Side-chain changes in a minibinder directed at a PilZ domain-containing protein

The surface covered by the binder was mainly a helical stretch of the target, where tyrosines, alanines and branched hydrophobic residues lay among lysines and glutamates, together with a neighbouring patch of strand and loop. The target was a PilZ domain-containing protein from Thermodesulfobacteriota, and the sequence used may represent a single domain of it.

Target sequence: MIDLRRYPRCLTKLNAYFPDEEDPYEVSNISYKGCFIRTEKKIPIKKLVYVEIEIPDVGLVPIYGVIIHHGTPENPGLGIEIVDIDKNMRHVWNYYLKALLYIEEAKKAYKKALEESGKEEASEETKSEEGSEGS

Starting sequence of the 81-residue minibinder: QDVDEFLELLRRELKKVFEELGKKKKSSSSSSSEDEESEIEKAIIEVVEKVMTKFFSKGSKPGLYKLVVKFFKSLAKHYFQ

Folding the sequences together gives this model.
């Protein structure tokens, strides 16, 4: 099992294009070393694949990878370990992931602050309305 | 390098603004998820522009910084919708 803590996964809705196919497949998550593409395609584990993943407003990132797992019946797909990224686009991949990670951190801070504000408001209402503890 | 410092400042400012938005939601009459997503998107764009202006008010903007800014603006539009 790959150590997920080494390569954090970011949820996405990116488009992936396989060779000779016009319709994209959804990339539901990515990391520095992998991605998961939602599909019912059956490609054997350990097979080398080529896919292009679209980064919005930038373009297609050519990715060479190996199939390392299939999803589940509820979430069928292809788990891909990245073997290589086009040299000219590797920095695009890396910085895009960093931006995603920073926004995910900010989203967590937002949700935590929202939850804490709800608790503080409820606590203040209890203190001011009931007054049973502090007079 | 300089890109790392720029990205670190972006990270910190985004976190602060999102924390403030979370605290302010209780004092706002806005309860729609569409309004909330719009305010978050706007906050991301404003933070990016503020940090960009601070970092580059005195010099040119190398292509790598433009790429990073493009990522944050694109994510603001697509990630939450």
């Amino acid at each position: 099992m790959i150590d997920l803590r080494r390569y954090p996964r970011c949820l996405t809705k990116l488009n992936a294009y396989f060779p000779d196919e016009e319709d994209p497949y959804e990339v539901s998550n990515i990391s520095y070393k992998g991605c998961f593409i939602r599909t019912e395609k059956k490609i054997p584990i350990k097979k080398l694949v080529y896919v292009e993943i679209e980064i919005p407003d930038v373009g297609l990132v050519p990715i060479y990878g190996v199939i390392i797992h299939h999803g589940t019946p509820e979430n069928p797909g292809l788990g891909i370990e990245i073997v290589d990224i086009d040299k000219n686009m590797r920095h695009v991949w890396n910085y895009y992931l960093k931006a995603l990670l920073y926004i995910e951190e900010a989203k967590k801070a937002y949700k935590k602050a929202l939850e804490e504000s709800g608790k503080e408001e409820a606590s203040e209402e209890t203190k001011s309305e009931e007054g049973s503890e502090g007079s | 390098q300089d890109v790392d410092e720029f990205l670190e400042l972006l990270r910190r400012e985004l976190k602060k603004v999102f924390e403030e938005l979370g605290k302010k939601k209780k004092s706002s009459s806005s309860s729609s998820s569409e309004d909330e997503e719009s305010e978050i998107e706007k906050a991301i764009i404003e933070v990016v522009e503020k940090v960009m202006t601070k970092f580059f008010s005195k010099g040119s903007k190398p292509g790598l910084y433009k790429l990073v800014v493009k990522f944050f603006k694109s994510l603001a539009k697509h990630y939450f919708q």

All structures, and all shifts in binding up or down, were computed predictions that were not checked by experiment. Each variant was made from the best design so far, the incumbent, and compared with it.

The first variant changed binder phenylalanine 18 to tyrosine in helix 1, where the ring lay against target Ala106, Lys107 and Tyr110. Computed binding went down. The tyrosine kept the same partners, while binder Phe80 lost contact with target Ile103. The added hydroxyl may have been poorly accommodated in this largely nonpolar contact.

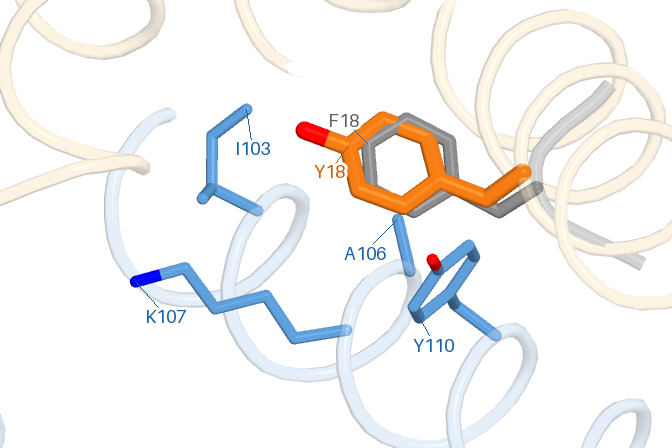
Binder phenylalanine 18 to tyrosine beside target Ile103, Ala106, Lys107 and Tyr110, with the old side chain in gray, the new one in orange and target residues in blue. Only one of the repeated predictions is pictured each time, with dashes for its possible hydrogen bonds; some don't hold up in repeat predictions, and the text doesn't count them.

In helix 3, the mutation of binder lysine 70 to serine replaced a residue that hydrogen-bonded to the backbone of target Asp57 and rested on Val58. The predicted loss was large. Serine still formed a hydrogen bond with Asp57 but did not reach Val58, and binder Leu64 and Leu67 parted from target Tyr95 and Val92, respectively. The long aliphatic stem of lysine probably helped to seat this part of the helix.

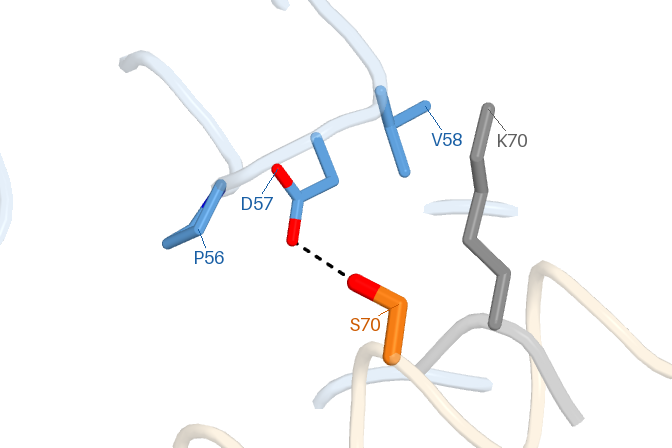
Binder lysine 70 to serine, with target Pro56, Asp57 and Val58.

The next mutation, binder phenylalanine 71 to serine, concerned a helix 3 ring surrounded by target Ile55, Val58, Val92, Tyr95 and Tyr96. The variant was predicted to bind far more weakly. It adopted a different pose, with the serine next to target Ala109. A small polar side chain presumably could not fill the hydrophobic pocket that had anchored the original arrangement.

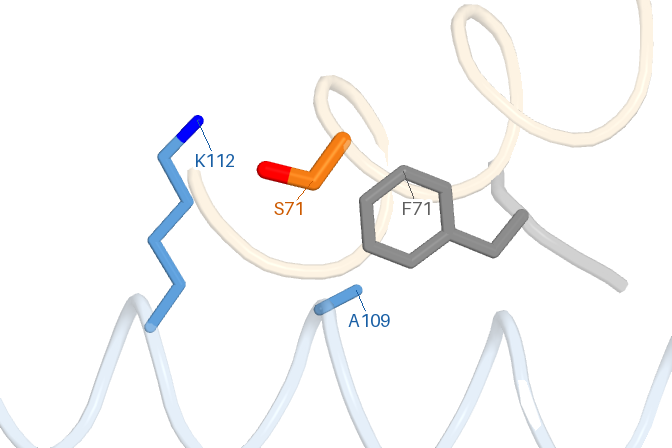
Binder phenylalanine 71 to serine near target Ala109 and Lys112, with the old binder laid onto the new pose.

Changing binder glutamate 19 to aspartate shortened a helix 1 side chain that touched target Ala109. By the model, this variant was much less likely to bind, and it could not be placed reliably on the target. Since the charge was retained, the shorter reach or lower helix propensity of aspartate may have been responsible.

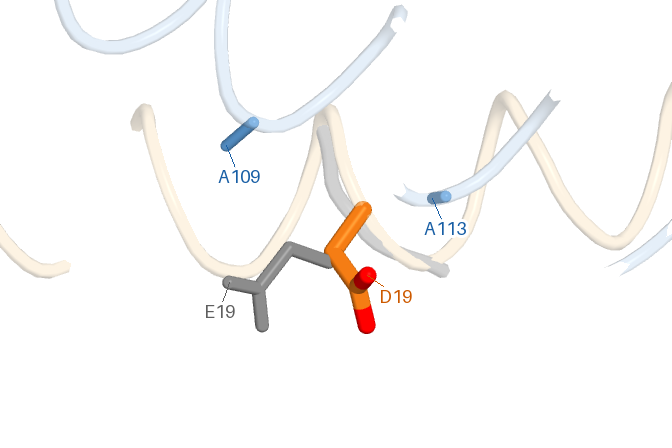
Binder glutamate 19 to aspartate, with target Ala109 and Ala113.

Also in helix 1, binder glutamate 8, which had no persistent contact with the target, was mutated to phenylalanine. Computed binding was essentially unchanged, and the mutation was not kept. The ring found no stable partner either, suggesting that extra hydrophobic surface offered little at this position.

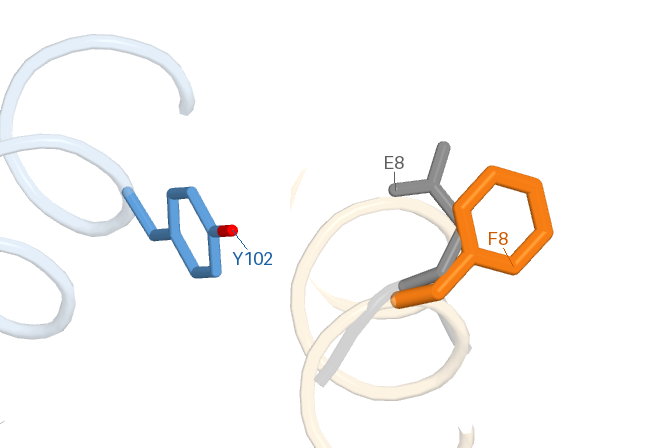
Binder glutamate 8 to phenylalanine, with target Tyr102.

The mutation of binder arginine 11 to tyrosine replaced a helix 1 residue that lay along target Tyr102 and Glu105 and formed a salt bridge with the latter. The predicted effect was strongly negative. Tyrosine touched both residues and also Ala106, but could not supply the charge pair. That loss was a likely cause, and a new salt bridge between binder Asp4 and target Lys98 apparently did not compensate.

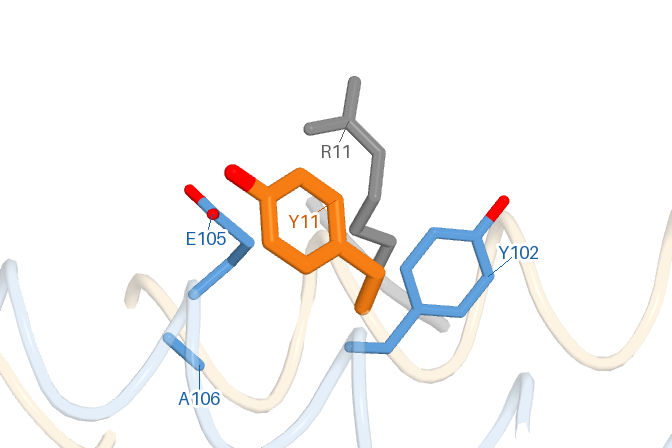
Binder arginine 11 to tyrosine, with target Tyr102, Glu105 and Ala106.

Near the start of helix 1, binder valine 3, which leaned on target Tyr95, was changed to lysine. Predicted binding stayed about level, and the incumbent was retained. The lysine only grazed Tyr95, so close packing at this edge of the interface seemed to matter little.

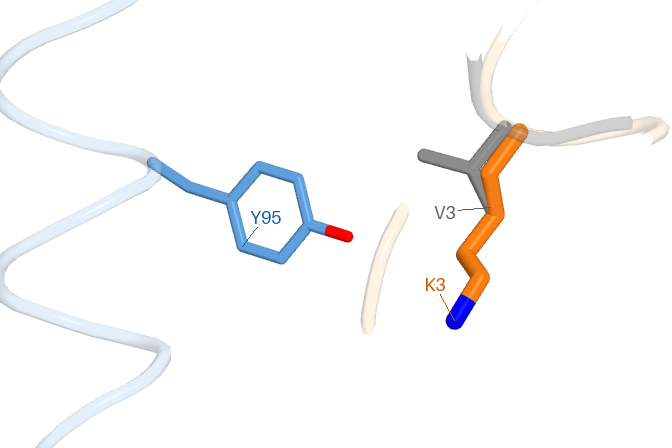
Binder valine 3 to lysine, with target Tyr95.

Another variant changed binder leucine 67 to valine in helix 3, where the leucine met target Val58 and Val92. Computed binding went down sharply. Valine made no lasting contact with the target. It was probably too short to span the gap, and its branching near the backbone is also less favorable in a helix.

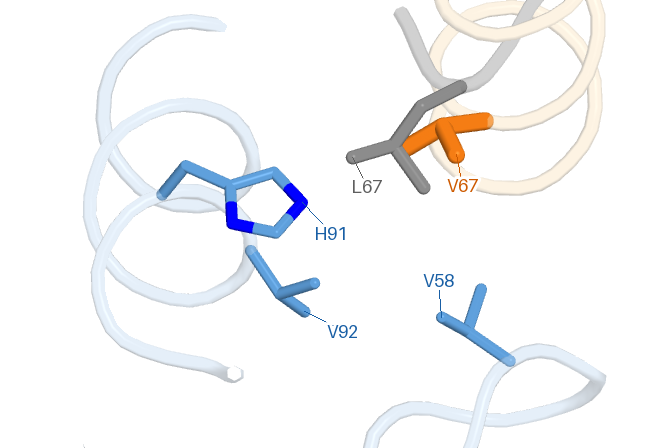
Binder leucine 67 to valine, with target Val58, His91 and Val92.

Binder phenylalanine 18, in contact with target Ala106, Lys107 and Tyr110, was next mutated to asparagine. A large predicted loss followed, and no dependable arrangement of the complex emerged. Together with the tyrosine result, this suggested that the site preferred a large and wholly nonpolar side chain.

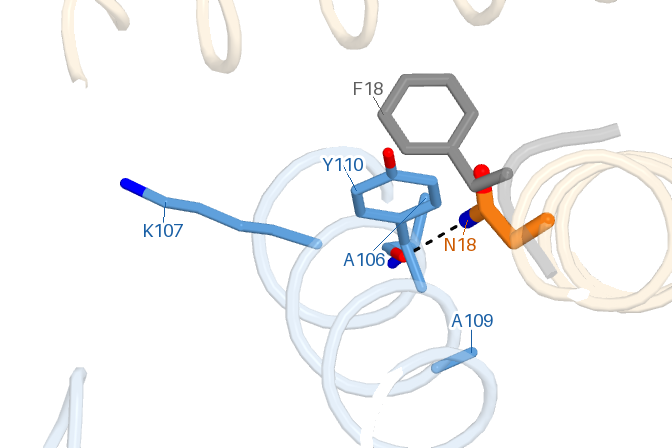
Binder phenylalanine 18 to asparagine, with target Ala106, Lys107, Ala109 and Tyr110.

The mutation of binder phenylalanine 72 to histidine altered a helix 3 ring that covered target Ala99, Tyr102 and Ile103. The model rated this variant far less likely to bind and left its position on the target uncertain. Histidine is aromatic, but it was probably too small and polar for this hydrophobic patch.

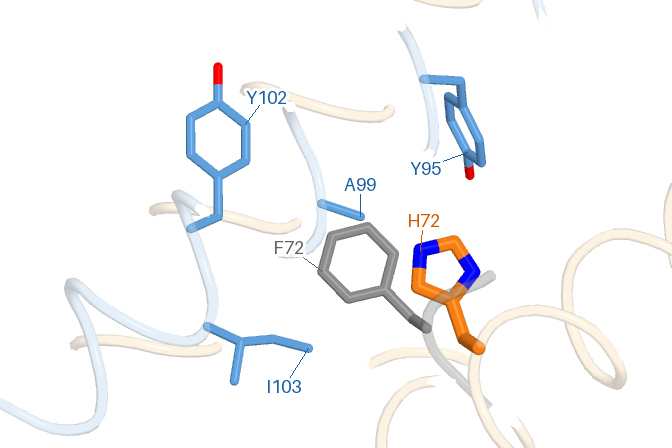
Binder phenylalanine 72 to histidine, with target Tyr95, Ala99, Tyr102 and Ile103.

At the same site over target Ala99, Tyr102 and Ile103, binder phenylalanine 72 was changed to isoleucine. This variant was predicted to bind much more weakly. Isoleucine did not engage the target consistently, and binder Leu64, Leu67 and Lys70 lost contacts as well. Hydrophobicity alone thus seemed insufficient, and both substitutions pointed to a need for the size and flat nonpolar face of phenylalanine.

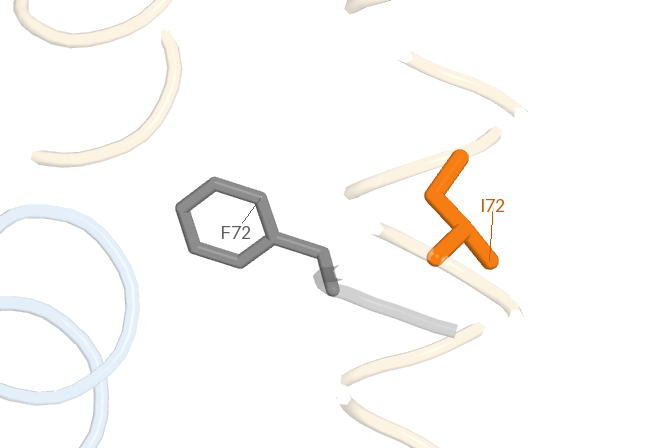
Binder phenylalanine 72 to isoleucine, with the old binder laid onto the new pose and no target residue close enough to be drawn.

In helix 1, binder leucine 7, which touched target Tyr95 and Tyr102, was mutated to phenylalanine. Computed binding went up, and this variant became the incumbent. The ring kept both tyrosines as partners and reached target Lys98, while binder Leu14 came against target Tyr102 and Ala106. Fuller packing along helix 1 appeared to outweigh the losses elsewhere, which included hydrogen bonds from binder Ser74 to target Asp57 and from binder Tyr79 to target Glu104.

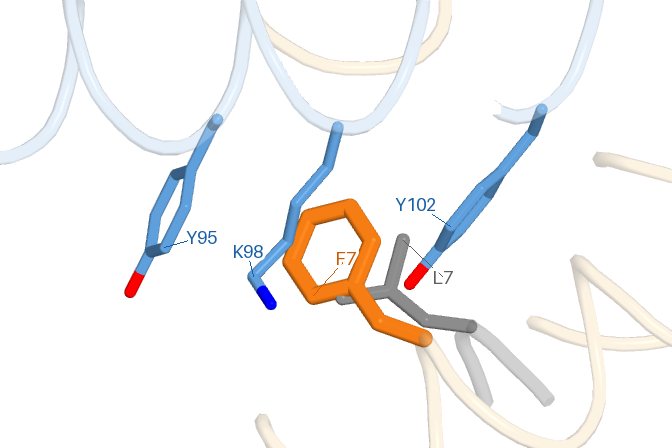
Binder leucine 7 to phenylalanine, with target Tyr95, Lys98 and Tyr102.

With Phe7 in place, binder glycine 22 was changed to tyrosine at a point where helix 1 brushed target Tyr110, Ala113, Leu114 and Ser117. The result was a large predicted loss, with no well-defined placement of the binder. The helices probably passed too close together here to admit a bulky ring.

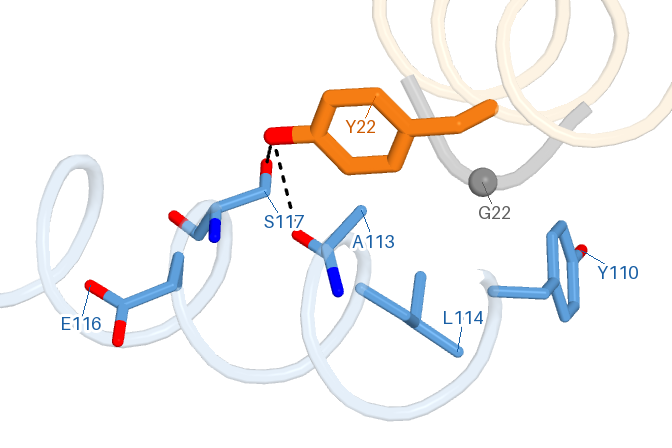
Binder glycine 22 to tyrosine, with target Tyr110, Ala113, Leu114, Glu116 and Ser117.

The mutation of binder histidine 78 to leucine involved a helix 3 residue without a regular partner on the target. The predicted effect was positive, and Leu78 joined Phe7 in the incumbent. Leucine likewise made no sustained contact, so the contacts did not explain the gain. Its higher helix propensity may have stabilized the binder itself.

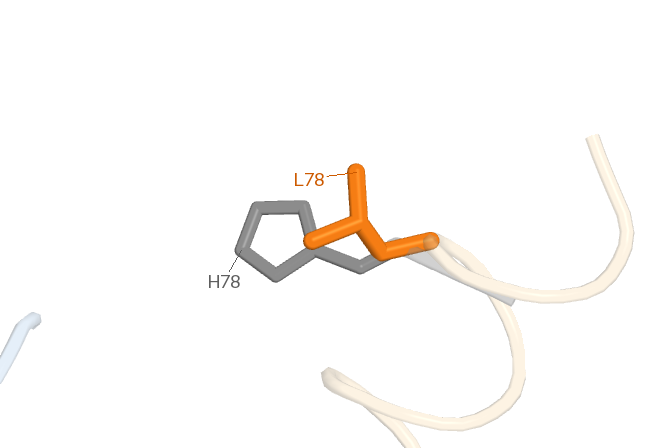
Binder histidine 78 to leucine, with no target residue close enough to be drawn.

In helix 2, binder methionine 52, which had no consistent target contact, was changed to lysine. The variant was predicted to bind more weakly and was set aside. Lysine also stayed clear of the target, but binder Lys25, Lys26 and Leu67 lost contact with target Leu114, Glu121 and Tyr95, respectively. The effect was presumably indirect, perhaps from a charge disturbing the packing between the binder's own helices.

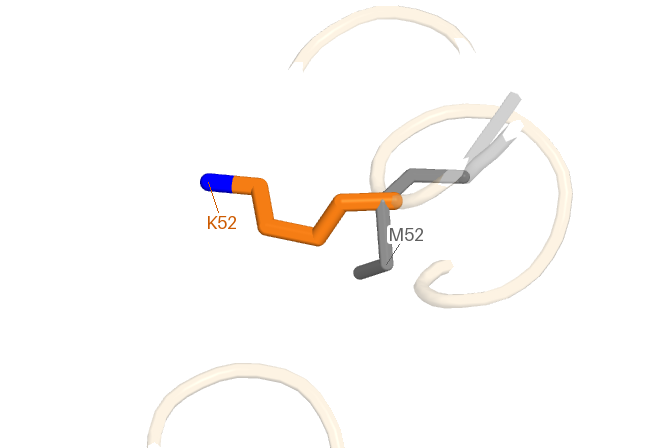
Binder methionine 52 to lysine, with the old binder laid onto the new pose and no target residue near enough to be shown.

Changing binder leucine 75 to alanine shortened a helix 3 side chain that sat against target Tyr96, Ala99, Leu100 and Ile103. The variant was predicted to bind more tightly and replaced the incumbent. Alanine gave up Tyr96 but kept the other partners. Binder Leu14 and Phe18 now reached target Ile103, and binder Lys15 met target Glu105. The smaller residue may have let the binder settle closer against the target helix.

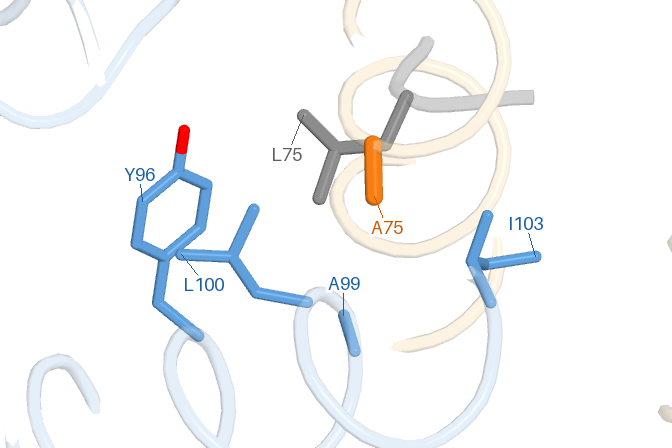
Binder leucine 75 to alanine, with target Tyr96, Ala99, Leu100 and Ile103.

The best design overall therefore combined leucine 7 to phenylalanine, histidine 78 to leucine and leucine 75 to alanine. It was predicted to bind far more tightly than the starting design, and its interface was modelled with confidence.

Final sequence: QDVDEFFELLRRELKKVFEELGKKKKSSSSSSSEDEESEIEKAIIEVVEKVMTKFFSKGSKPGLYKLVVKFFKSAAKLYFQ

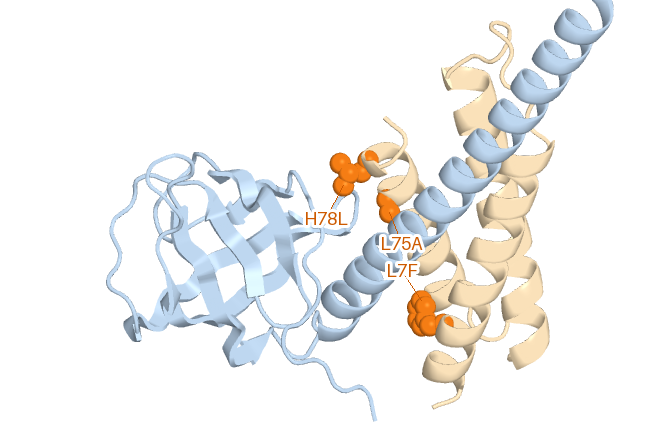
The whole final complex, with the target in pale blue, the binder in pale orange and the side chains that differ from the start as orange spheres.

Taken together, the predictions favored a binder that laid helices 1 and 3 along the target's hydrophobic stripe from Val92 to Tyr110. Binder phenylalanines carried much of this interface: Phe7 against target Tyr95, Lys98 and Tyr102, Phe18 against Ile103, Ala106 and Tyr110, Phe71 in the pocket around Val58 and Tyr96, and Phe72 over Ala99, Tyr102 and Ile103. Around them, the model preferred binder Arg11 for pairing with target Glu105, the longer side chains of binder Glu19, Leu67 and Lys70, and small residues at binder positions 22 and 75. Away from the interface it favored leucine at 78 and methionine at 52, while positions 3 and 8 tolerated the changes tried. The predictions argued against making the contact rings smaller or more polar, removing the charge at 11, shortening residues 19, 67 or 70, adding a bulky ring at 22, and placing a positive charge at 52.